The target is large ribosomal subunit protein uL23 from Planctomycetota, possibly a single domain of it. Its site combines helix, strand and loop residues into a hydrophobic patch with charged edges.

Target sequence: MDYYQVIKRPLHSEKSVSDRDEANSYHFEVNKKVNKIQIKETIEKLFDVKVLDVRTMNRSGKKRKYRNKVFKTSGWKKAVVTLKEGDRIDLGY

The binder is a 115-residue nanobody with this starting sequence: EVQLVESGGGLVQAGESLRLSCAASGSTNYAKKEGWYRQPPGKQREGVAAILPFDRLEYAESVKGRFAISKANAKNTVYLQMNSLRPEDTAVYYCKVDRGGRDYWGQGTQVTVSS

Co-folded model of the target and the binder:
């Protein structure tokens, strides 16, 4: 399974940036159908790091307005991945 | 195991373009970095351009705006488009794949840019 089928993208928020520095934790959008074990293995293999913890959260879709119609986007799955002390992931910021 | 073969080097005049190719044998899935390094005459090898996970691209400051890295996944081939070449771009260019905690290097291809 390719890594992008498990981990879709890193998340960029004030909390995600803070967590990298303060808790060595990284926030990702992940495939809704993957479990914590698959997330851990993918991150460890892709970045050569040791993952101590994976938390996942289901997020509801957002209400959108398009051409006078209101609809709700599909929900998505978030993961917060905590690394062993001394391990880092370079995401370019 | 990954084997890399560079091609596309040669002699060109300043201001011209070249495209380097790096064909990989074996899987490059889970590659932490795929890219190009160069070794100018009498200098240490230096990074030029790289592709990182989640479609991130890195470039050395000296090549930004002139070089473009890309990958054709169907051919498992990484390209370096080098435009507006300068004499200081003269070097042996190497491709590199960082995968599975190991670095894989090609044999190098010479690029020579005359004034």
């Amino acid at each position: 399974m390719d890594y992008y089928q498990v981990i879709k993208r890193p998340l960029h928020s004030e909390k995600s940036v803070s967590d990298r520095d303060e808790a060595n934790s990284y926030h990702f959008e992940v495939n809704k159908k993957v479990n914590k074990i698959q997330i851990k293995e993918t991150i460890e293999k892709l970045f050569d790091v040791k993952v101590l913890d994976v938390r996942t959260m289901n997020r509801s879709g957002k209400k959108r307005k398009y051409r006078n119609k209101v609809f709700k986007t599909s929900g998505w799955k978030k993961a917060v991945v905590t690394l062993k002390e001394g391990d880092r992931i370079d995401l370019g910021y | 195991e990954v084997q890399l073969v560079e091609s596309g080097g040669g002699l060109v005049q300043a201001g011209e373009s070249l495209r380097l190719s790096c064909a990989a044998s074996g899987s490059t899935n889970y590659a932490k970095k795929e890219g190009w390094y160069r070794q100018p005459p009498g200098k240490q090898r230096e990074g030029v351009a790289a592709i990182l996970p989640f479609d991130r691209l890195e470039y050395a400051e000296s090549v930004k705006g002139r070089f473009a890295i890309s990958k054709a996944n169907a051919k498992n081939t990484v390209y370096l488009q080098m435009n507006s070449l300068r004499p200081e771009d003269t070097a042996v260019y190497y491709c590199k794949v960082d995968r599975g905690g190991r670095d894989y290097w090609g044999q190098g291809t010479q690029v020579t840019v005359s004034s």

Numbering is sequential along each chain and follows no antibody scheme. All structures and binding outcomes here are computed, and none is measured. Each round mutates the baseline, meaning the best design so far.

## Round 1: Phe54→Arg

The binder's Phe54, in CDR2, lies against target Tyr3, Ile7, Lys8, Arg9, Pro10, Phe28, Phe47 and Leu91, and its backbone hydrogen-bonds to Tyr3. With Phe54→Arg, predicted binding drops sharply, so phenylalanine stays. No reliable pose emerges, but arginine probably suffers from bringing positive charge into a greasy patch beside target Lys8 and Arg9.

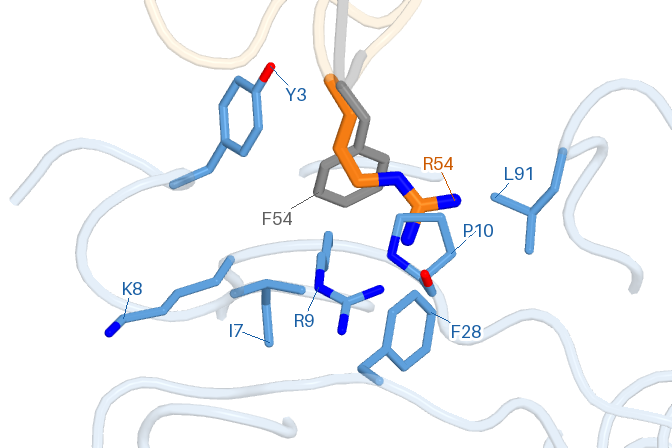
Phe54→Arg overlaid on the earlier pose, with the old side chain gray, the new one orange and target residues, including Tyr3, Pro10 and Phe28, blue. In every panel, a dashed line is a polar contact in that particular model; some don't hold up in repeat predictions, and the text doesn't count them.

## Round 2: Gly101→Ser

Gly101, in CDR3, only grazes target Asp48. If you make Gly101→Ser, predicted binding goes up, and this variant becomes the baseline.

Serine makes no lasting contact itself, so any benefit seems indirect. Binder Lys32 trades contact with target Phe47 for a hydrogen bond to the Lys45 backbone, while binder Phe54 and Asn73 reach target Leu46 and Tyr4, respectively. Hydrogen bonds from binder Asn29 to target Asp2 and from binder Tyr30 to the target's Met1 backbone disappear.

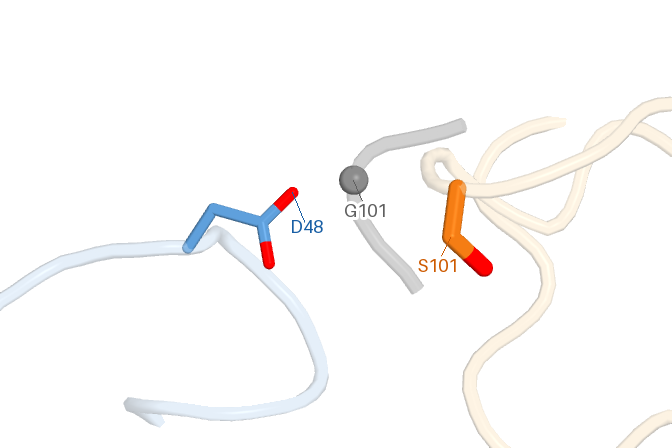
Gly101→Ser beside target Asp48.

## Round 3: Tyr30→Asp

Tyr30, in CDR1, rests on the target's helical residues Tyr3, Thr42, Lys45 and Leu46. Here Tyr30→Asp greatly lowers modelled binding and is dropped. The variant cannot be placed with confidence. Aspartate is probably too small and polar to cover the surface beneath the ring, even with target Lys45 offering an opposite charge.

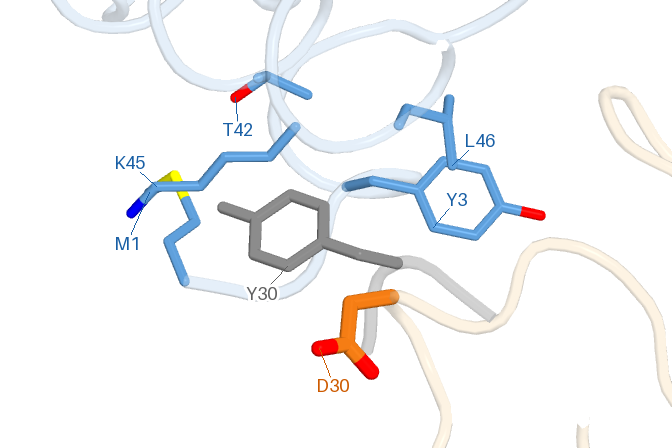
Tyr30→Asp overlaid on the earlier pose, near target Tyr3, Thr42, Lys45 and Leu46.

## Round 4: Asn29→Ser/Arg56→Lys

Asn29, in CDR1, touches target Asp2 and hydrogen-bonds to the backbone of Met1 and Tyr3. Arg56, in CDR2, leans on target Leu91 and meets Asp90 through a salt bridge and a hydrogen bond to its backbone. The predicted effect of Asn29→Ser/Arg56→Lys is strongly detrimental, and neither is kept.

There is no dependable pose. Both replacements are shorter and offer fewer hydrogen-bonding groups, which may put the target backbone out of reach, but their effects cannot be separated.

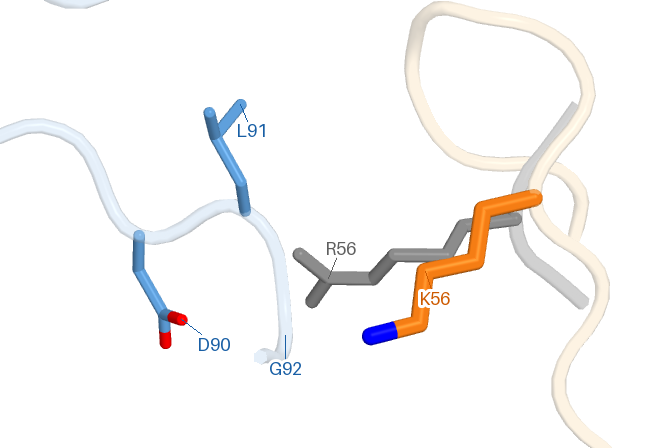
Arg56→Lys beside target Asp90, Leu91 and Gly92.

## Round 5: Asn29→Trp/Arg56→Thr

Binder Asn29 and Arg56 still hold the target's N-terminal and C-terminal segments, respectively. Carrying Asn29→Trp/Arg56→Thr, the binder is predicted to fall far short of the baseline, which stands. Its placement is uncertain. Tryptophan may crowd the N-terminus, and threonine lacks the charge and length to pair with target Asp90 as arginine does. Either could account for the loss.

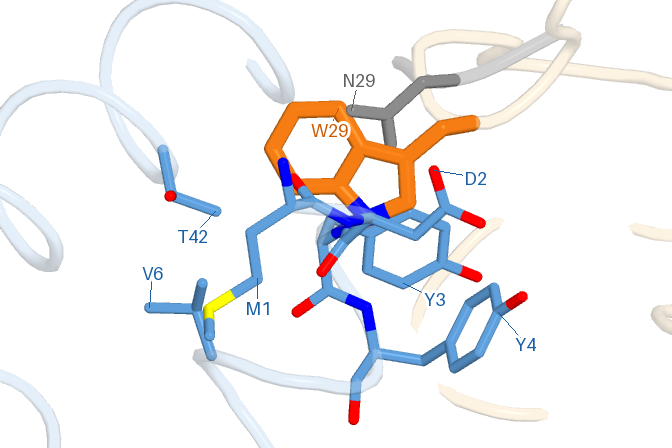
Asn29→Trp overlaid on the earlier pose, near target Met1, Asp2 and Tyr3.

## Round 6: Phe54→Trp

Binder Phe54 retains its original contacts and now also touches target Leu46. With Phe54→Trp, computed binding falls steeply, and the baseline is unchanged. No trustworthy pose shows why. Tryptophan preserves aromatic character, so its larger ring may be hard to seat with the binder's loops as they stand.

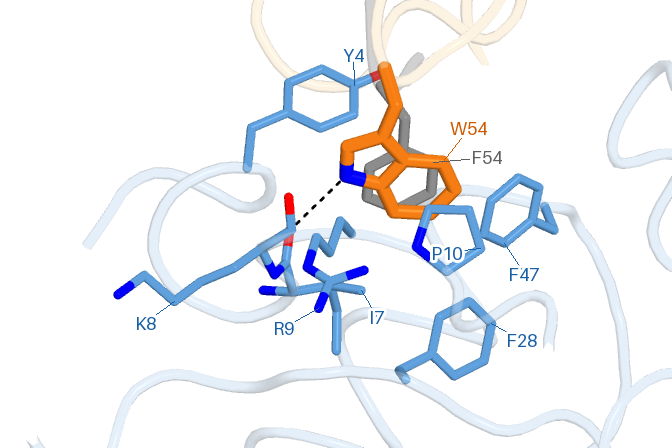
Phe54→Trp among target Ile7, Lys8, Pro10, Phe28 and Phe47.

## Round 7: Gly100→Met

Gly100, in CDR3, has no persistent contact with the target. If you make Gly100→Met, predicted binding rises, and methionine joins Ser101 in the baseline.

Met100 lies against target Lys45, where its flexible nonpolar chain plausibly suits the lysine's hydrocarbon stem. Binder Ser101 also gains a hydrogen bond to target Asp48. These gains apparently outweigh the losses: binder Lys32 gives up its bond to the target's Lys45 backbone and its salt bridge with Asp48, and binder Phe54 leaves target Leu46.

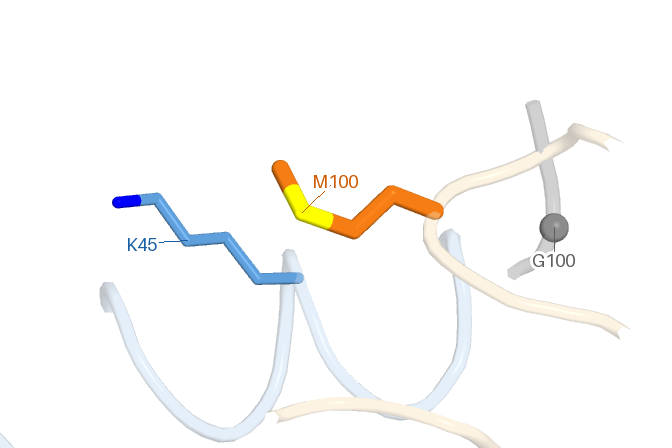
Gly100→Met beside target Lys45, with the old binder overlaid on the new pose.

## Round 8: Phe54→Trp/Ser101→Gly

Binder Phe54 occupies the hydrophobic patch, while Ser101 hydrogen-bonds to target Asp48. Here Phe54→Trp/Ser101→Gly raises modelled binding, and both mutations carry forward alongside Met100.

Trp54 keeps most of phenylalanine's neighbors, exchanging target Leu91 for Leu46. It hydrogen-bonds to the target backbone at Ile7 and Lys8, and its own backbone bonds to Tyr3. Gly101 merely brushes Asp48.

Tryptophan fares poorly in round 6, where the binder has Gly100 and Ser101, so its value depends on context. Met100, Gly101 or both may permit a pose that accommodates the larger ring. Neither of this round's mutations can take the credit alone.

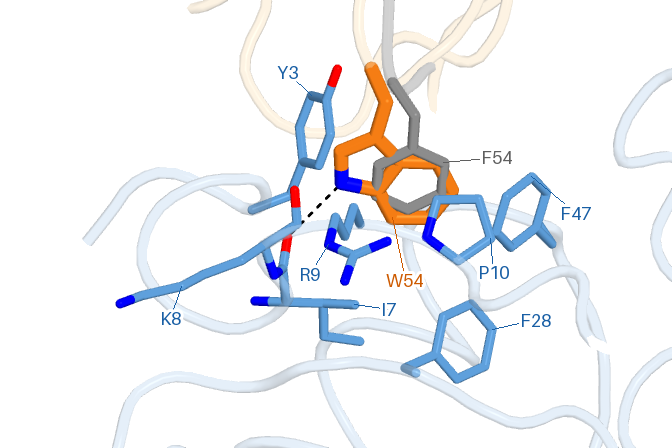
Phe54→Trp among target Tyr3, Ile7, Lys8, Pro10 and Phe47.

## Round 9: Gly101→Thr

Binder Gly101 sits at the fringe of the site, just reaching target Asp48. The effect of Gly101→Thr on predicted binding is severely unfavorable, so glycine remains. No clear pose supplies an explanation. Since serine helps in an earlier background, the trouble may be threonine's branching, or a loop shape that now needs glycine's backbone freedom.

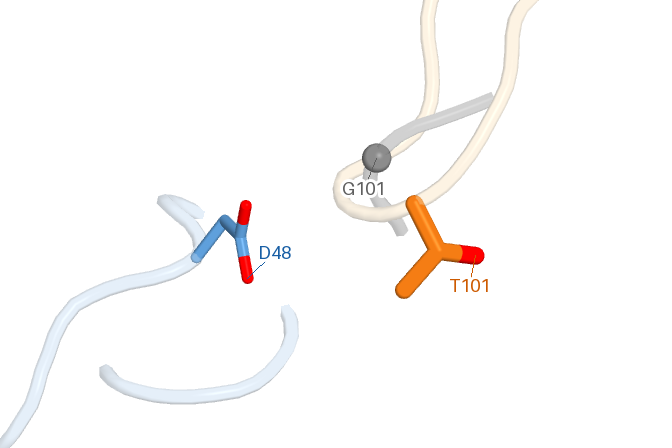
Gly101→Thr overlaid on the earlier pose, beside target Asp48.

## Round 10: Tyr30→Glu

Binder Tyr30 still covers target Tyr3, Thr42, Lys45 and Leu46. The variant carrying Tyr30→Glu trails the baseline by a wide margin in computed binding and is set aside. Its pose is unresolved. Glutamate reaches farther than aspartate yet also fares badly, suggesting that this surface prefers a broad ring to a carboxylate.

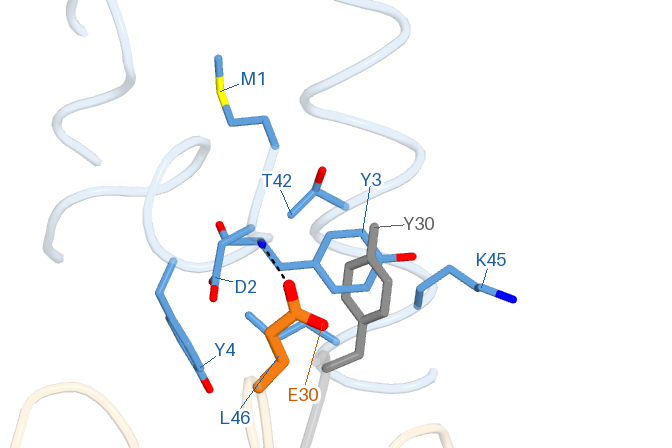
Tyr30→Glu near target Tyr3, Thr42, Lys45 and Leu46.

## Round 11: Trp54→Tyr

Binder Trp54 fills the hydrophobic patch and bonds to the target backbone at Ile7 and Lys8. With Trp54→Tyr, predicted binding plunges, and tryptophan stays. The variant has no convincing pose. An aromatic ring alone seems insufficient: tyrosine carries its hydrogen-bond donor in a different place and may bury that hydroxyl without a partner.

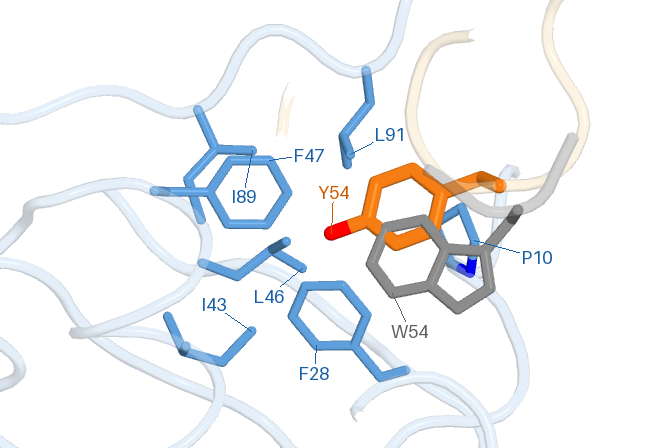
Trp54→Tyr overlaid on the earlier pose, near target Pro10, Phe28, Phe47 and Leu91.

## Round 12: Pro53→Val

Pro53, in CDR2, nestles against target Tyr3, Leu46 and Phe47. If you make Pro53→Val, modelled binding goes down, so proline is retained.

Valine touches the same residues, but binder Trp54 loses target Leu46, and binder Arg56 loses its bond to the target's Asp90 backbone. Proline's rigid ring probably shapes the loop so that these neighbors can reach their partners.

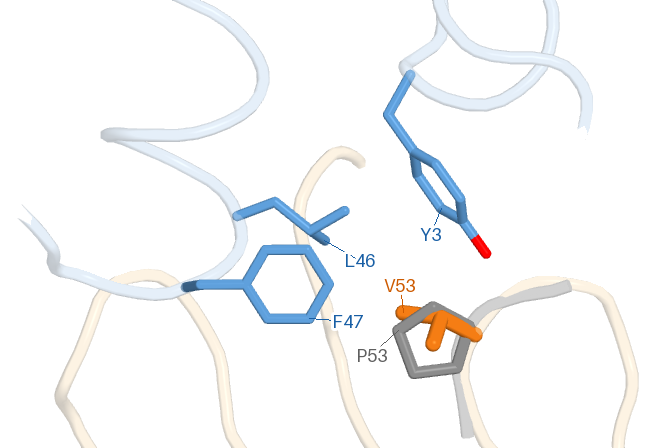
Pro53→Val against target Tyr3, Leu46 and Phe47.

## Round 13: Met100→Asp

Binder Met100 rests on target Lys45. Here Met100→Asp sharply lowers predicted binding and is not adopted.

Aspartate forms no salt bridge with that lysine and only skims target Asp48, a like charge. Binder Asn29 loses its bonds to the target backbone and Trp54 loses Leu46, although binder Tyr30 picks up target Met1 and Asp2. Lost packing, perhaps with some repulsion, seems to shift the wider interface.

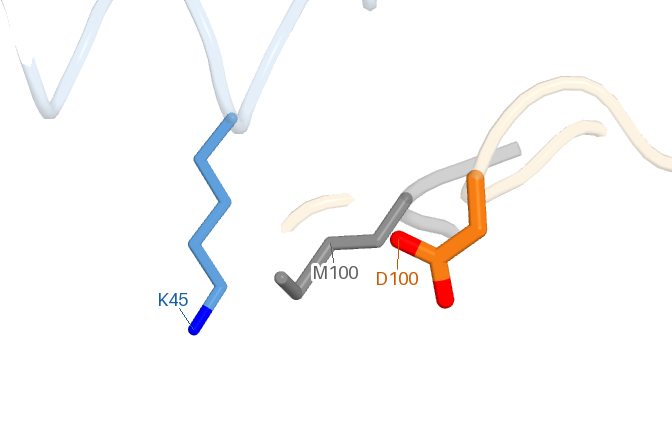
Met100→Asp beside target Lys45.

## Round 14: Pro53→Leu

Binder Pro53 contacts target Tyr3, Leu46 and Phe47, all shared with its neighbor Trp54. The computed effect of Pro53→Leu on binding is heavily detrimental, and the baseline holds.

Leucine keeps those contacts, but Trp54 parts from both Leu46 and Phe47, and binder Arg56 again loses the target's Asp90 backbone. The penalty exceeds valine's, consistent with a longer side chain pushing tryptophan off their shared surface.

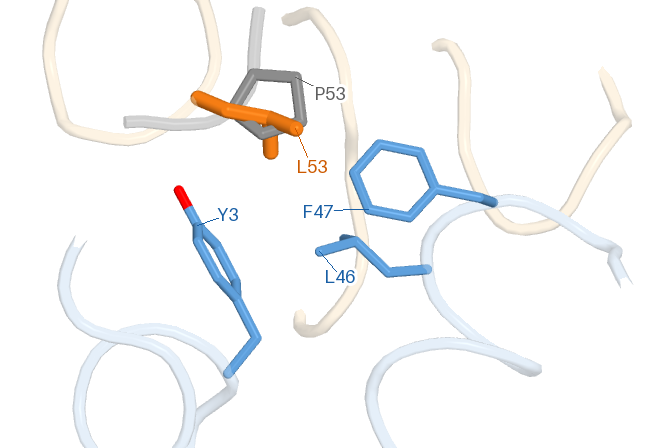
Pro53→Leu against target Tyr3, Leu46 and Phe47.

## Round 15: Pro53→Ile/Trp54→Val

Together, binder Pro53 and Trp54 cover the center of the site, including target Tyr3, Phe28 and Phe47. Carrying Pro53→Ile/Trp54→Val, the binder is predicted to perform far below the baseline, and both mutations are discarded. No credible pose results. Isoleucine may disturb the loop, while valine lacks tryptophan's area and side-chain donor, but the share due to each is unknown.

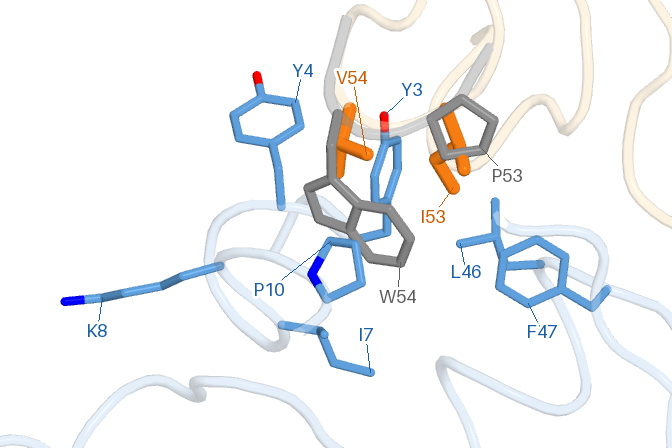
Pro53→Ile/Trp54→Val overlaid on the earlier pose, near target Tyr3, Ile7, Leu46 and Phe47.

## Round 16: Lys32→Arg/Arg56→Tyr

Lys32, in CDR1, makes only glancing contact with target Leu46 and Phe47. Binder Arg56 bonds to the target backbone at Asp90 and Leu91 and lies against Leu91 and Gly92. With Lys32→Arg/Arg56→Tyr, expected binding declines, and neither is kept.

Arg32 settles against Phe47 and bonds to its backbone, but Tyr56 scarcely reaches Leu91 and Gly92. Binder Asn29 loses its backbone partners and Trp54 loses Leu46, while Tyr30 gains a bond to the target's Met1 backbone. The lost hydrogen bonds may outweigh the new ones, though neither mutation is tested alone.

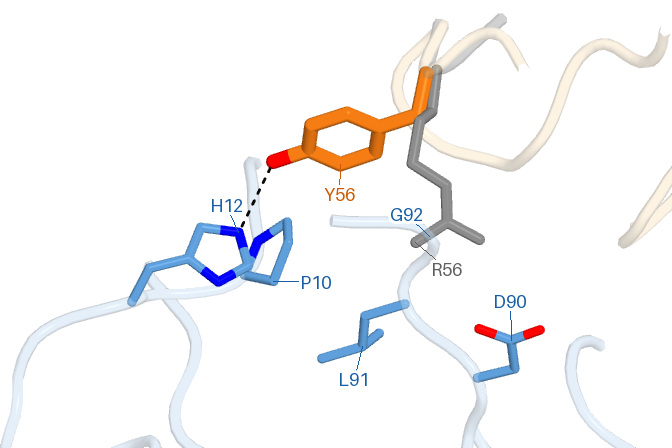
Arg56→Tyr near target Asp90, Leu91 and Gly92.

## Round 17: Met100→Phe

Binder Met100 has target Lys45 as its packing partner. If you make Met100→Phe, predicted binding drops steeply, so methionine stays.

Phenylalanine still meets Lys45, and binder Tyr30 gains target Asp2. However, binder Asn29 loses its bonds to the target backbone and Trp54 loses Leu46, as with Asp100. Hydrophobicity alone appears inadequate, and the rigid ring may fit only by displacing other contacts.

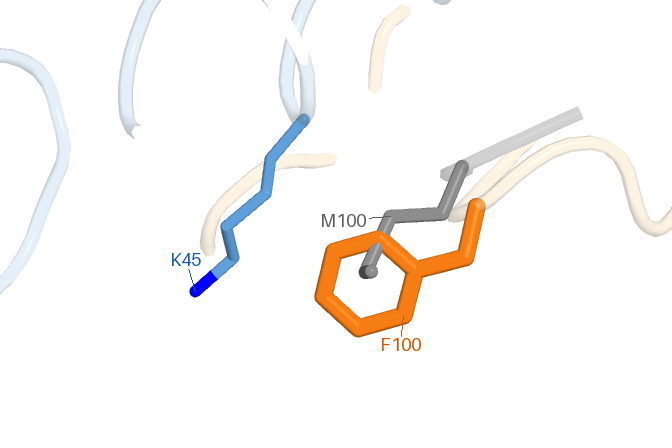
Met100→Phe beside target Lys45.

## Round 18: Pro53→Glu

Binder Pro53 sits on the largely nonpolar surface of target Tyr3, Leu46 and Phe47. Here Pro53→Glu greatly reduces modelled binding, leaving the baseline in place. Without a reliable pose, the likely reading is that glutamate both relaxes the loop and presses a charge against hydrophobic side chains.

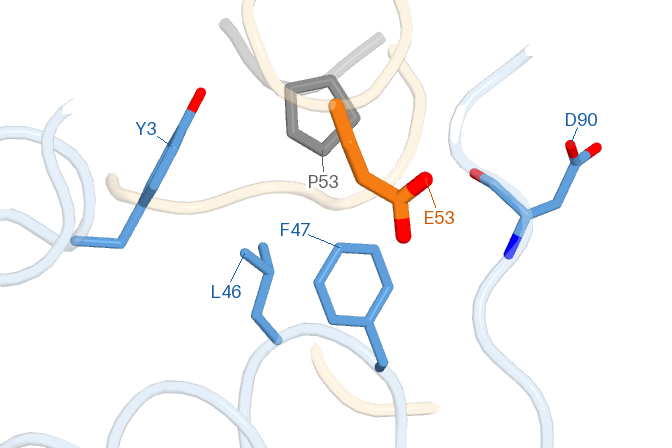
Pro53→Glu overlaid on the earlier pose, near target Tyr3, Leu46, Phe47 and Asp90.

## What this target wants from a binder

The best design overall comes from round 8. It differs from the start by Phe54→Trp/Gly100→Met, ranks far above it in predicted binding and has a confidently modelled interface.

Final sequence: EVQLVESGGGLVQAGESLRLSCAASGSTNYAKKEGWYRQPPGKQREGVAAILPWDRLEYAESVKGRFAISKANAKNTVYLQMNSLRPEDTAVYYCKVDRMGRDYWGQGTQVTVSS

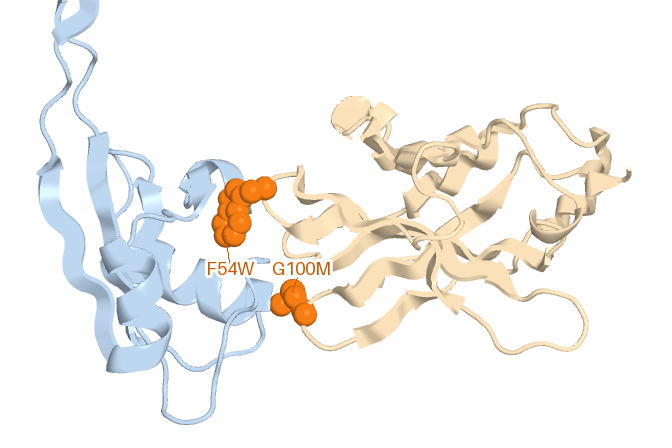
The whole final complex, with the target pale blue, the binder pale orange and the side chains that differ from the start as orange spheres.

The predictions favor a large aromatic side chain at binder position 54, covering the target patch around Tyr3, Pro10, Phe28 and Phe47. Tryptophan adds hydrogen bonds to the target backbone and is favored alongside Met100 and Gly101, whereas phenylalanine is preferred with Gly100 and Ser101. CDR2 and CDR3 are therefore best judged together. Next to this anchor, compact, rigid Pro53 outranks every replacement tried.

Around that center, the predictions favor the ring of binder Tyr30 on the target's helical surface and flexible, nonpolar Met100 against target Lys45. Binder Asn29 and Arg56 supply hydrogen bonds to the backbone near the target's two ends, though the evidence for them comes only from paired mutations.

The predictions argue against acidic residues at binder positions 30, 53 and 100, branched aliphatic residues at 53, arginine or tyrosine at 54, phenylalanine at 100 and threonine at 101. A replacement can keep its own contacts and still lower predicted binding, so the contacts of its neighbors deserve equal attention.